The target is the host range and adsorption protein.

Target sequence: MITLKKAGGIGRSLAILWAWERLEKPDDFDDWTEWANHVDRIMDDSELDERLVLSNGEPIGYIAYDFGECIHRIGTIMNISMMVMKPGHKMTREVWSAIRERAVHESCSWVARGQHLPGGHMKTIYTEV

Starting nanobody (VHH), numbered sequentially along its chain: QVQLVESGGGVVQAGGSLRLSCAASGSSFFFLKMAWYRQAPGNVRRLVAAINLDTGATNYEDSVRGRFTISRDNAENTVSLQMNSLKPEDTAIYYCNVSFRNLETGRFEESWGQGTQVTVSS

Predicted starting complex, target first:
């Protein structure tokens, strides 16, 4: 059973740790605590809804998102700003289904997320709910 | 005021083994990573091994990979470094490091042990 539960400061701390283990070390940071405090400040300054992804009550991932509109889509969009799976876990169909259910509950028509591309480019992927 | 207790250093012959231990304690801290660093005379302090306290994932300096093993006991917030096949170039002061979320300040912080000497004689 996949559920989404509000992340506290502990949940965000786990997500930041998981993200560090999955990323190439960012060029601007010498150690993980410098980077971790940078991410934490950004998240504190945002008004994102932060959720732990739980599998049978155990944390396996984290998402942070807000809601908006864009000129390319009709309806409310759930914008995922951060999505991190615990090492050893992947974005499964069940995890995605729980995210879509959350979007439906909030009356969204779309879920948007970023995808990193070669050469430092990014694209936004829109998935109809 | 994170307290770090290091033990297990000493003098050993080349080819021998030592086991270092480090325990982190204190209230209002959420411990995230623990690591061992070392500093030989005239050199900078360098990472030897690190462990993620949530997942158990490890990272090793290339020169110790296959010889050293870092392991954890999360119930005690304790890590150990098993050092096998020791060489004279492993001689250094070994420092325990812990990374944590300080629950009173909200900041991610690190703390260091006082260090323990490891000497490997030829």

All structures and binding outcomes here are computed predictions, and none has been measured in an experiment.

## Variant 1: positions 30 and 54

The binder's Phe30 goes to Leu and Asp54 to Glu, and the variant is predicted to bind far worse than the start. Originally, Phe30 in CDR1 rests on target Ile10, Ser13 and Leu14. Asp54 in CDR2 touches target Leu14, hydrogen-bonds to Trp18 and forms a salt bridge with Lys86. The variant has no reliable placement on the target. A smaller hydrophobe or a longer acid could each spoil the fit, but their effects cannot be separated. The start remains the working design.

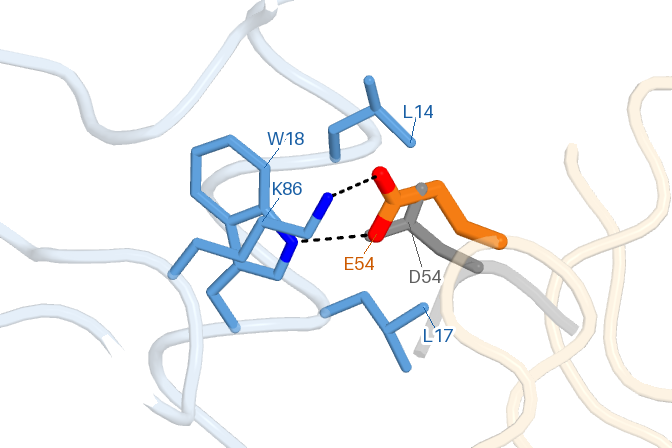
Asp54 to Glu, with the old side chain gray, the new one orange, and target Leu14, Leu17, Trp18 and Lys86 blue. In every panel, a dashed line is a polar contact in that particular model; only those that persist from model to model count as bonds in the text.

## Variant 2: position 101

Arg101 to Ile, in CDR3, is expected to give a much weaker binder. The arginine hydrogen-bonds to target Ser13 and pairs with Asp40, though it sits near the like charge of Arg12. Isoleucine can make neither polar bond, which may be why no convincing complex emerges. The edit is dropped.

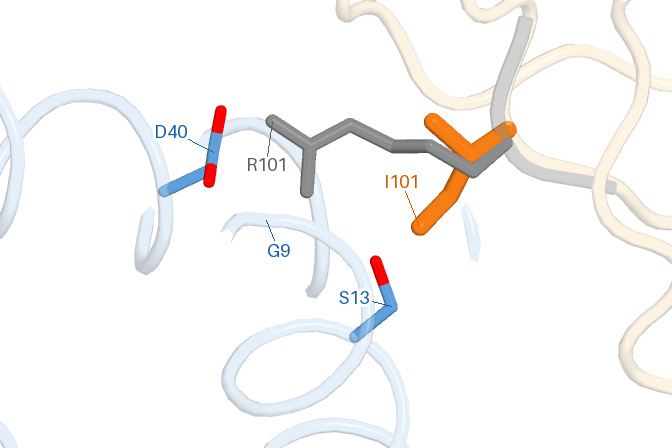
Arg101 to Ile, overlaid on the earlier design's pose, with target Gly9, Ser13 and Asp40.

## Variant 3: position 57

With Ala57 to Ile in CDR2, the nanobody is predicted to bind better, and it becomes the working design. Alanine only grazes target Glu21, whereas isoleucine reaches Pro87. Nonpolar contact with the proline ring plausibly outweighs the loss of packing between binder Glu110 and target Thr33.

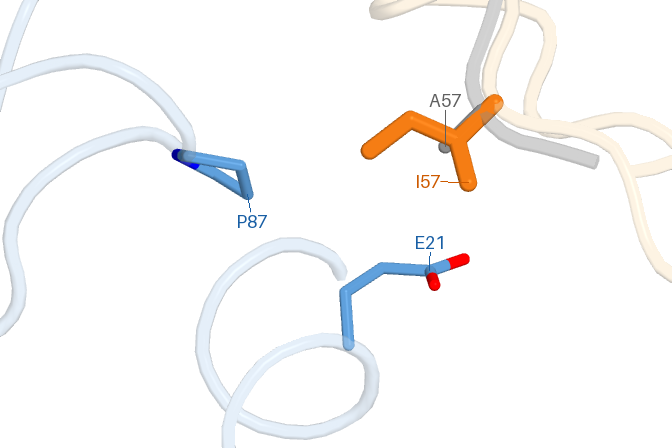
Ala57 to Ile, with target Glu21 and Pro87.

## Variant 4: position 33

Changing Lys33 to Leu in CDR1 worsens predicted binding, so lysine stays. Both side chains lie against target Leu17 and Trp32. Leucine might seem a natural partner for this nonpolar patch, and the contacts do not explain why it fares worse.

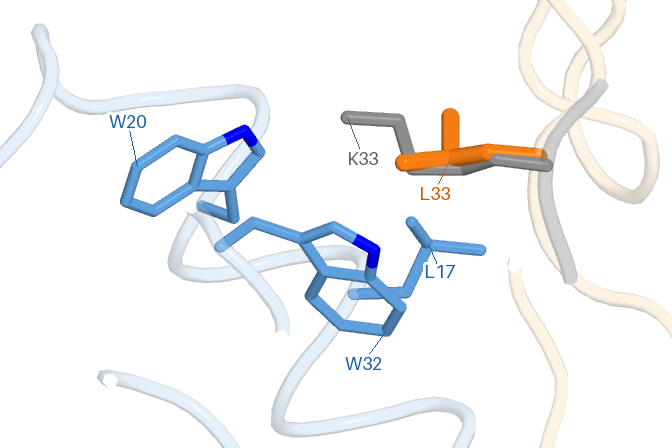
Lys33 to Leu, beside target Leu17, Trp20 and Trp32.

## Variant 5: position 30

Phe30 to Tyr leaves predicted binding about the same and is not carried forward. The ring still covers target Ile10 and Leu14 but no longer touches Ser13. This suggests that the nonpolar contacts matter more here and that the added hydroxyl is tolerated.

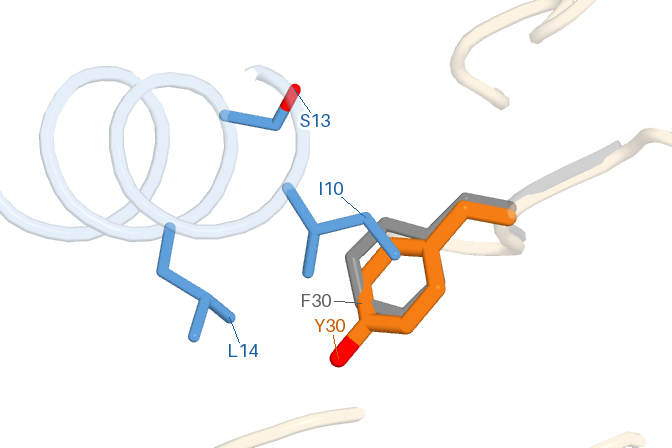
Phe30 to Tyr, with target Ile10, Ser13 and Leu14.

## Variant 6: position 55

The variant carrying Thr55 to Arg in CDR2 is expected to be a far weaker binder. Threonine sits against target Lys86, while the arginine variant cannot be placed with confidence. A long, positive side chain may both crowd and repel that lysine. Threonine is retained.

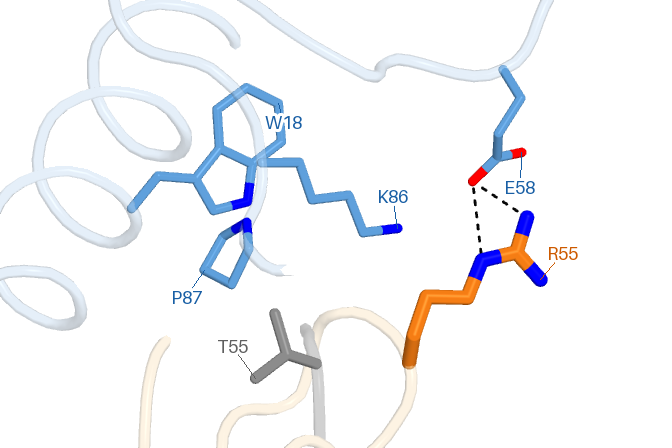
Thr55 to Arg, near target Trp18, Glu58, Lys86 and Pro87.

## Variant 7: positions 52 and 108

Asn52 to Thr in CDR2 comes with Phe108 to Thr in CDR3, and the result is predicted to bind much worse. Thr52 preserves the packing on target Leu17 and Glu21 and the hydrogen bond to Glu21. Phe108 spans target Ser13, Ile16, Trp32, Ala36, Asn37 and Asp40, whereas Thr108 covers only Trp32 and Ala36 and hydrogen-bonds to Asp40.

Elsewhere, binder Thr55 and Ile57 gain contact with target Glu21, but Thr55 leaves target Lys86, and binder Phe30 leaves target Ser13 and Leu14. Losing the ring at 108 looks the likelier cause, although neither edit is isolated. Both are discarded.

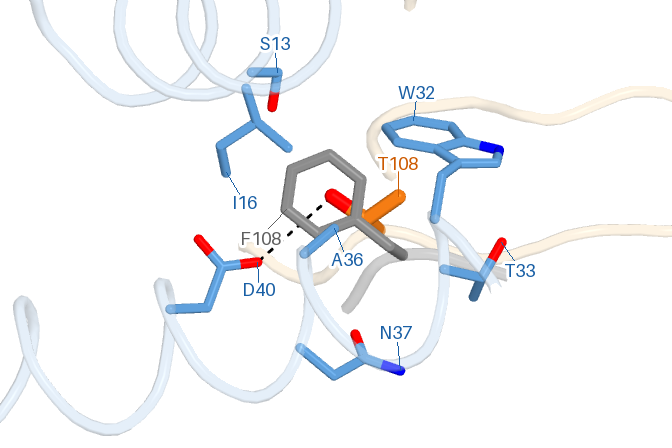
Phe108 to Thr, among target Ser13, Ile16, Trp32, Ala36, Asn37 and Asp40.

## Variant 8: position 32

Leu32 to Glu, in CDR1, sharply weakens predicted binding and is set aside. Leucine nestles against target Ser13, Leu17 and Trp32, and with glutamate no dependable binding arrangement appears. Burying a carboxylate in this largely nonpolar patch would probably strip away its water without supplying a countercharge.

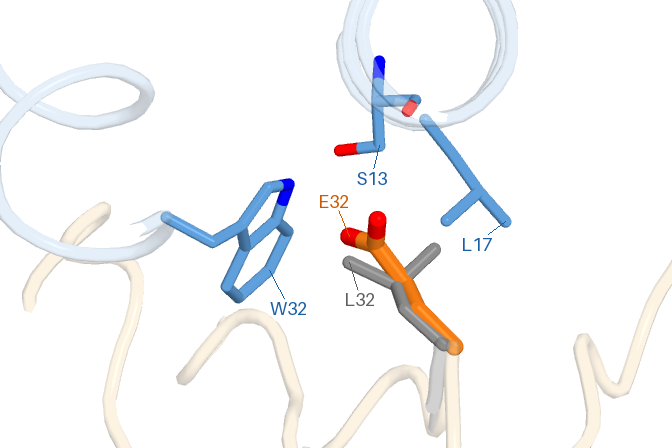
Leu32 to Glu, with target Ser13, Leu17 and Trp32.

## Variant 9: position 52

Asn52 to Ser is expected to make a stronger binder, and it joins Ile57 in the working design. Serine gives up asparagine's packing on target Leu17 and Glu21 but keeps the hydrogen bond to Glu21. Binder Thr55 now also hydrogen-bonds to that glutamate and rests on it and on target Pro87, while binder Leu32 loses target Trp32. The smaller side chain may let CDR2 settle more favorably around the carboxylate.

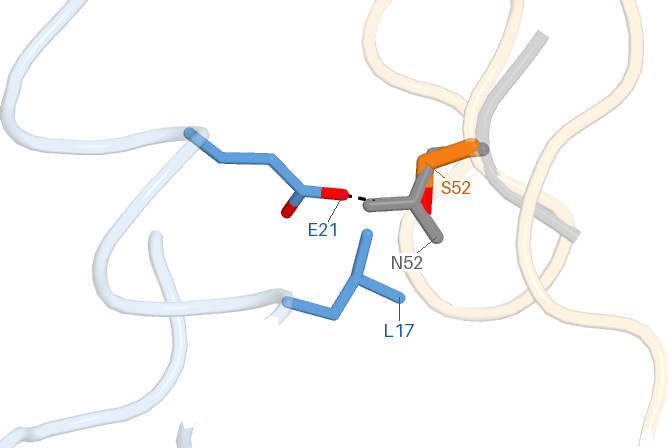
Asn52 to Ser, beside target Leu17 and Glu21.

## Variant 10: position 54

After Asp54 to Tyr, the nanobody is predicted to bind far worse. Tyrosine still touches target Leu14, but the hydrogen bond to Trp18 and the salt bridge with Lys86 disappear. Binder Leu32 regains target Trp32, apparently too little to replace those polar bonds. Aspartate stays.

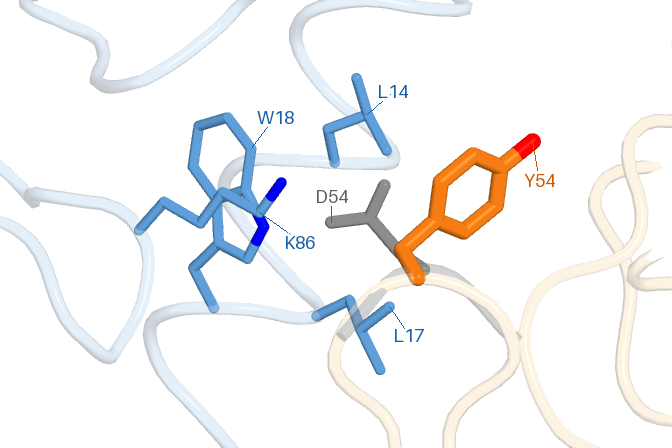
Asp54 to Tyr, with target Leu14, Leu17, Trp18 and Lys86.

## Variant 11: position 101

Arg101 to Asn is expected to yield a weaker binder, leaving the working design unchanged. Asparagine keeps the hydrogen bonds to target Ser13 and the Gly9 backbone, adds contact with Ile10 and removes the positive charge near Arg12. However, the salt bridge to target Asp40 is lost, and binder Phe108 comes off target Ser13 and Ile16. Binder Leu103 now meets target Ile10, and binder Arg107 reaches target Asp40 and Asp44, but these gains seem insufficient.

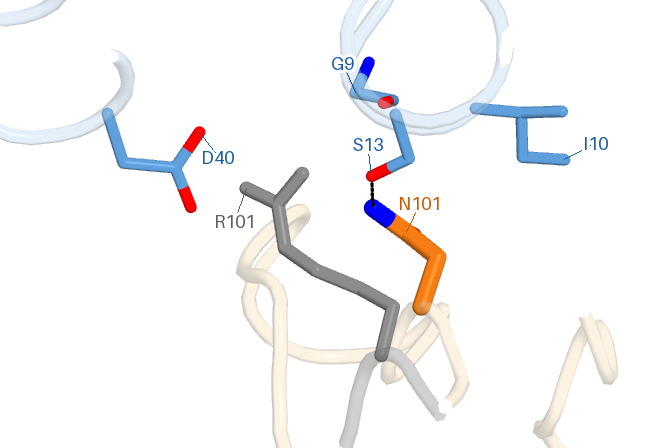
Arg101 to Asn, with target Gly9, Ile10, Ser13 and Asp40.

## Variant 12: position 33

With Lys33 to Pro, predicted binding is much worse, and the edit is dropped. Lysine lies along target Leu17 and Trp32, while the proline variant finds no trustworthy position. Proline has little reach, restricts the backbone and lacks an amide hydrogen, so it may distort CDR1.

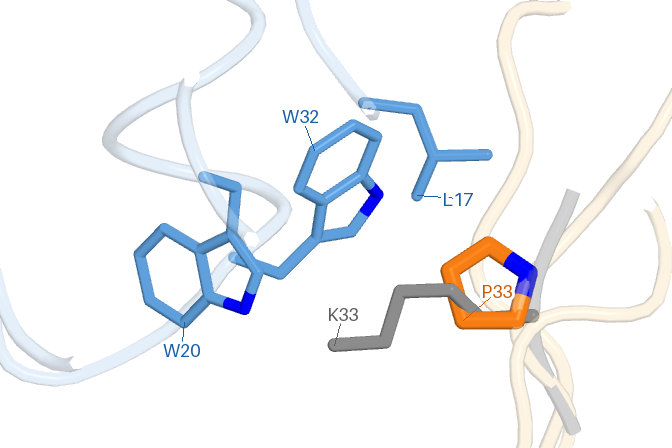
Lys33 to Pro, superimposed on the earlier design's pose, with target Leu17, Trp20 and Trp32.

## Variant 13: position 107

A variant with Arg107 to Tyr in CDR3 is predicted to bind about as well as the working design. Either side chain merely brushes target Asn37, which fits a position that contributes little in this setting. Arginine remains.

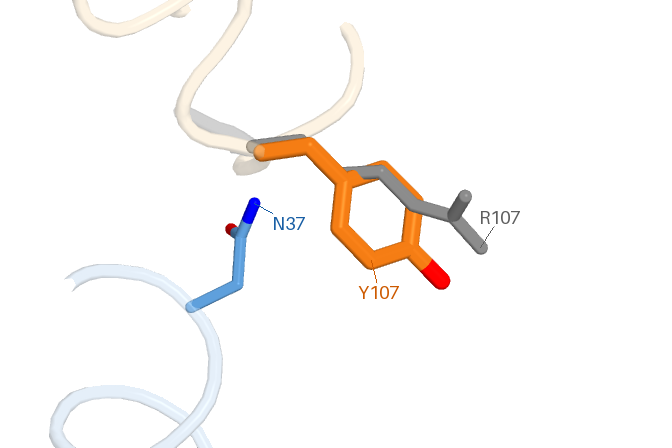
Arg107 to Tyr, near target Asn37.

## Variant 14: positions 101 and 110

Arg101 to Asn is combined with Glu110 to Tyr, both in CDR3, and this variant is expected to be a stronger binder. It becomes the working design. Asn101 retains the hydrogen bonds to target Ser13 and the Gly9 backbone and fits against Gly9, Ile10 and Ser13. Tyr110 rests on target Thr33, which glutamate scarcely reaches.

Elsewhere, binder framework residue Tyr37 gains packing and a hydrogen bond with target Asp31, and binder Ser99 hydrogen-bonds to target Trp32. Binder Phe30 and Phe108 lose target Ser13, and binder Thr55 loses target Lys86.

Since Asn101 alone fares worse in the same background, Tyr110 accounts for the turnaround, though it is untested alongside Arg101. Besides adding a ring, it removes a negative charge that lies near target Asp31 in the starting design, perhaps letting the framework approach.

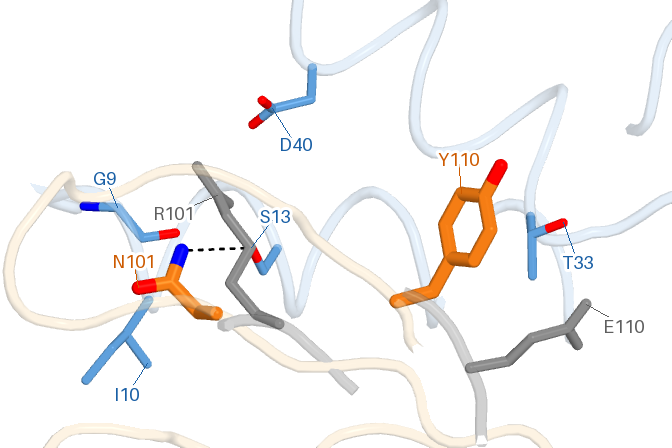
Arg101 to Asn and Glu110 to Tyr, with target Gly9, Ile10, Ser13, Thr33 and Asp40.

## Variant 15: position 108

Phe108 to Asn gives a variant predicted to bind far worse, and it is not kept. The ring covers target Trp32, Ala36, Asn37 and Asp40. Asparagine hydrogen-bonds to target Ser13 and Asp40 but lies only against Ala36. Target Trp32 regains binder Leu32 but loses binder Lys33, and binder Tyr37 parts from target Asp31. Polar bonds appear to be a poor substitute for a broad aromatic surface here.

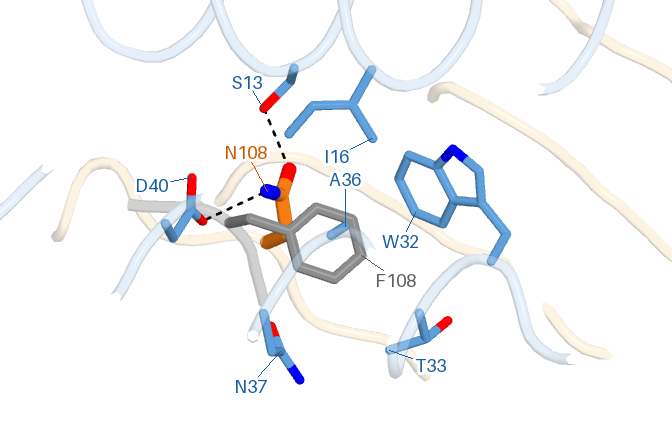
Phe108 to Asn, among target Ser13, Trp32, Ala36, Asn37 and Asp40.

## The resulting design

Variant 14 is the best overall and is predicted to bind far better than the start, with a confidently modelled interface. It carries Asn52 to Ser, Ala57 to Ile, Arg101 to Asn and Glu110 to Tyr.

Final sequence: QVQLVESGGGVVQAGGSLRLSCAASGSSFFFLKMAWYRQAPGNVRRLVAAISLDTGITNYEDSVRGRFTISRDNAENTVSLQMNSLKPEDTAIYYCNVSFNNLETGRFEYSWGQGTQVTVSS

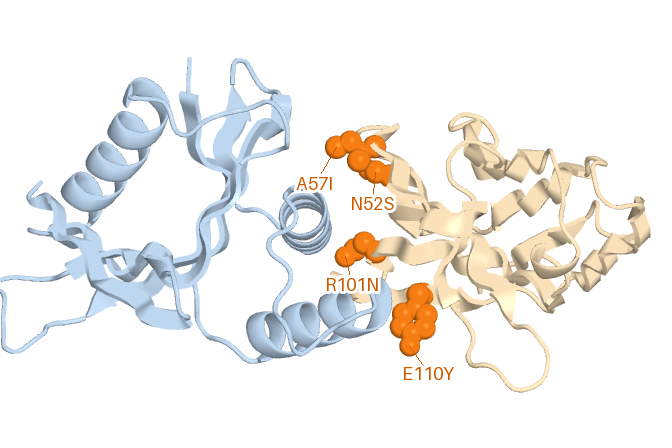
The whole final complex, with the target pale blue, the binder pale orange and side chains that differ from the start as orange spheres.

## What this target wants

The predictions favor nonpolar coverage of a mostly helical site. Binder position 108 suits a large ring across target Trp32, Ala36, Asn37 and Asp40. In CDR1, Phe or Tyr at 30 covers target Ile10 and Leu14, Leu at 32 covers Ser13 and Leu17, and Lys at 33 lies along Leu17 and Trp32.

In CDR2, they favor short polar side chains: Asp at 54 for target Trp18 and Lys86, and Ser at 52 with Thr at 55 for target Glu21. Ile at 57 adds nonpolar reach to target Pro87. In CDR3, they favor a hydrogen-bonding residue at 101 facing target Gly9 and Ser13, with Asn coming out ahead only when paired with Tyr at 110.

They argue against small polar residues at binder position 108, an acid at 32, Arg at 55, Tyr at 54, Ile at 101, Leu or Pro at 33, and the combination of Leu at 30 with Glu at 54.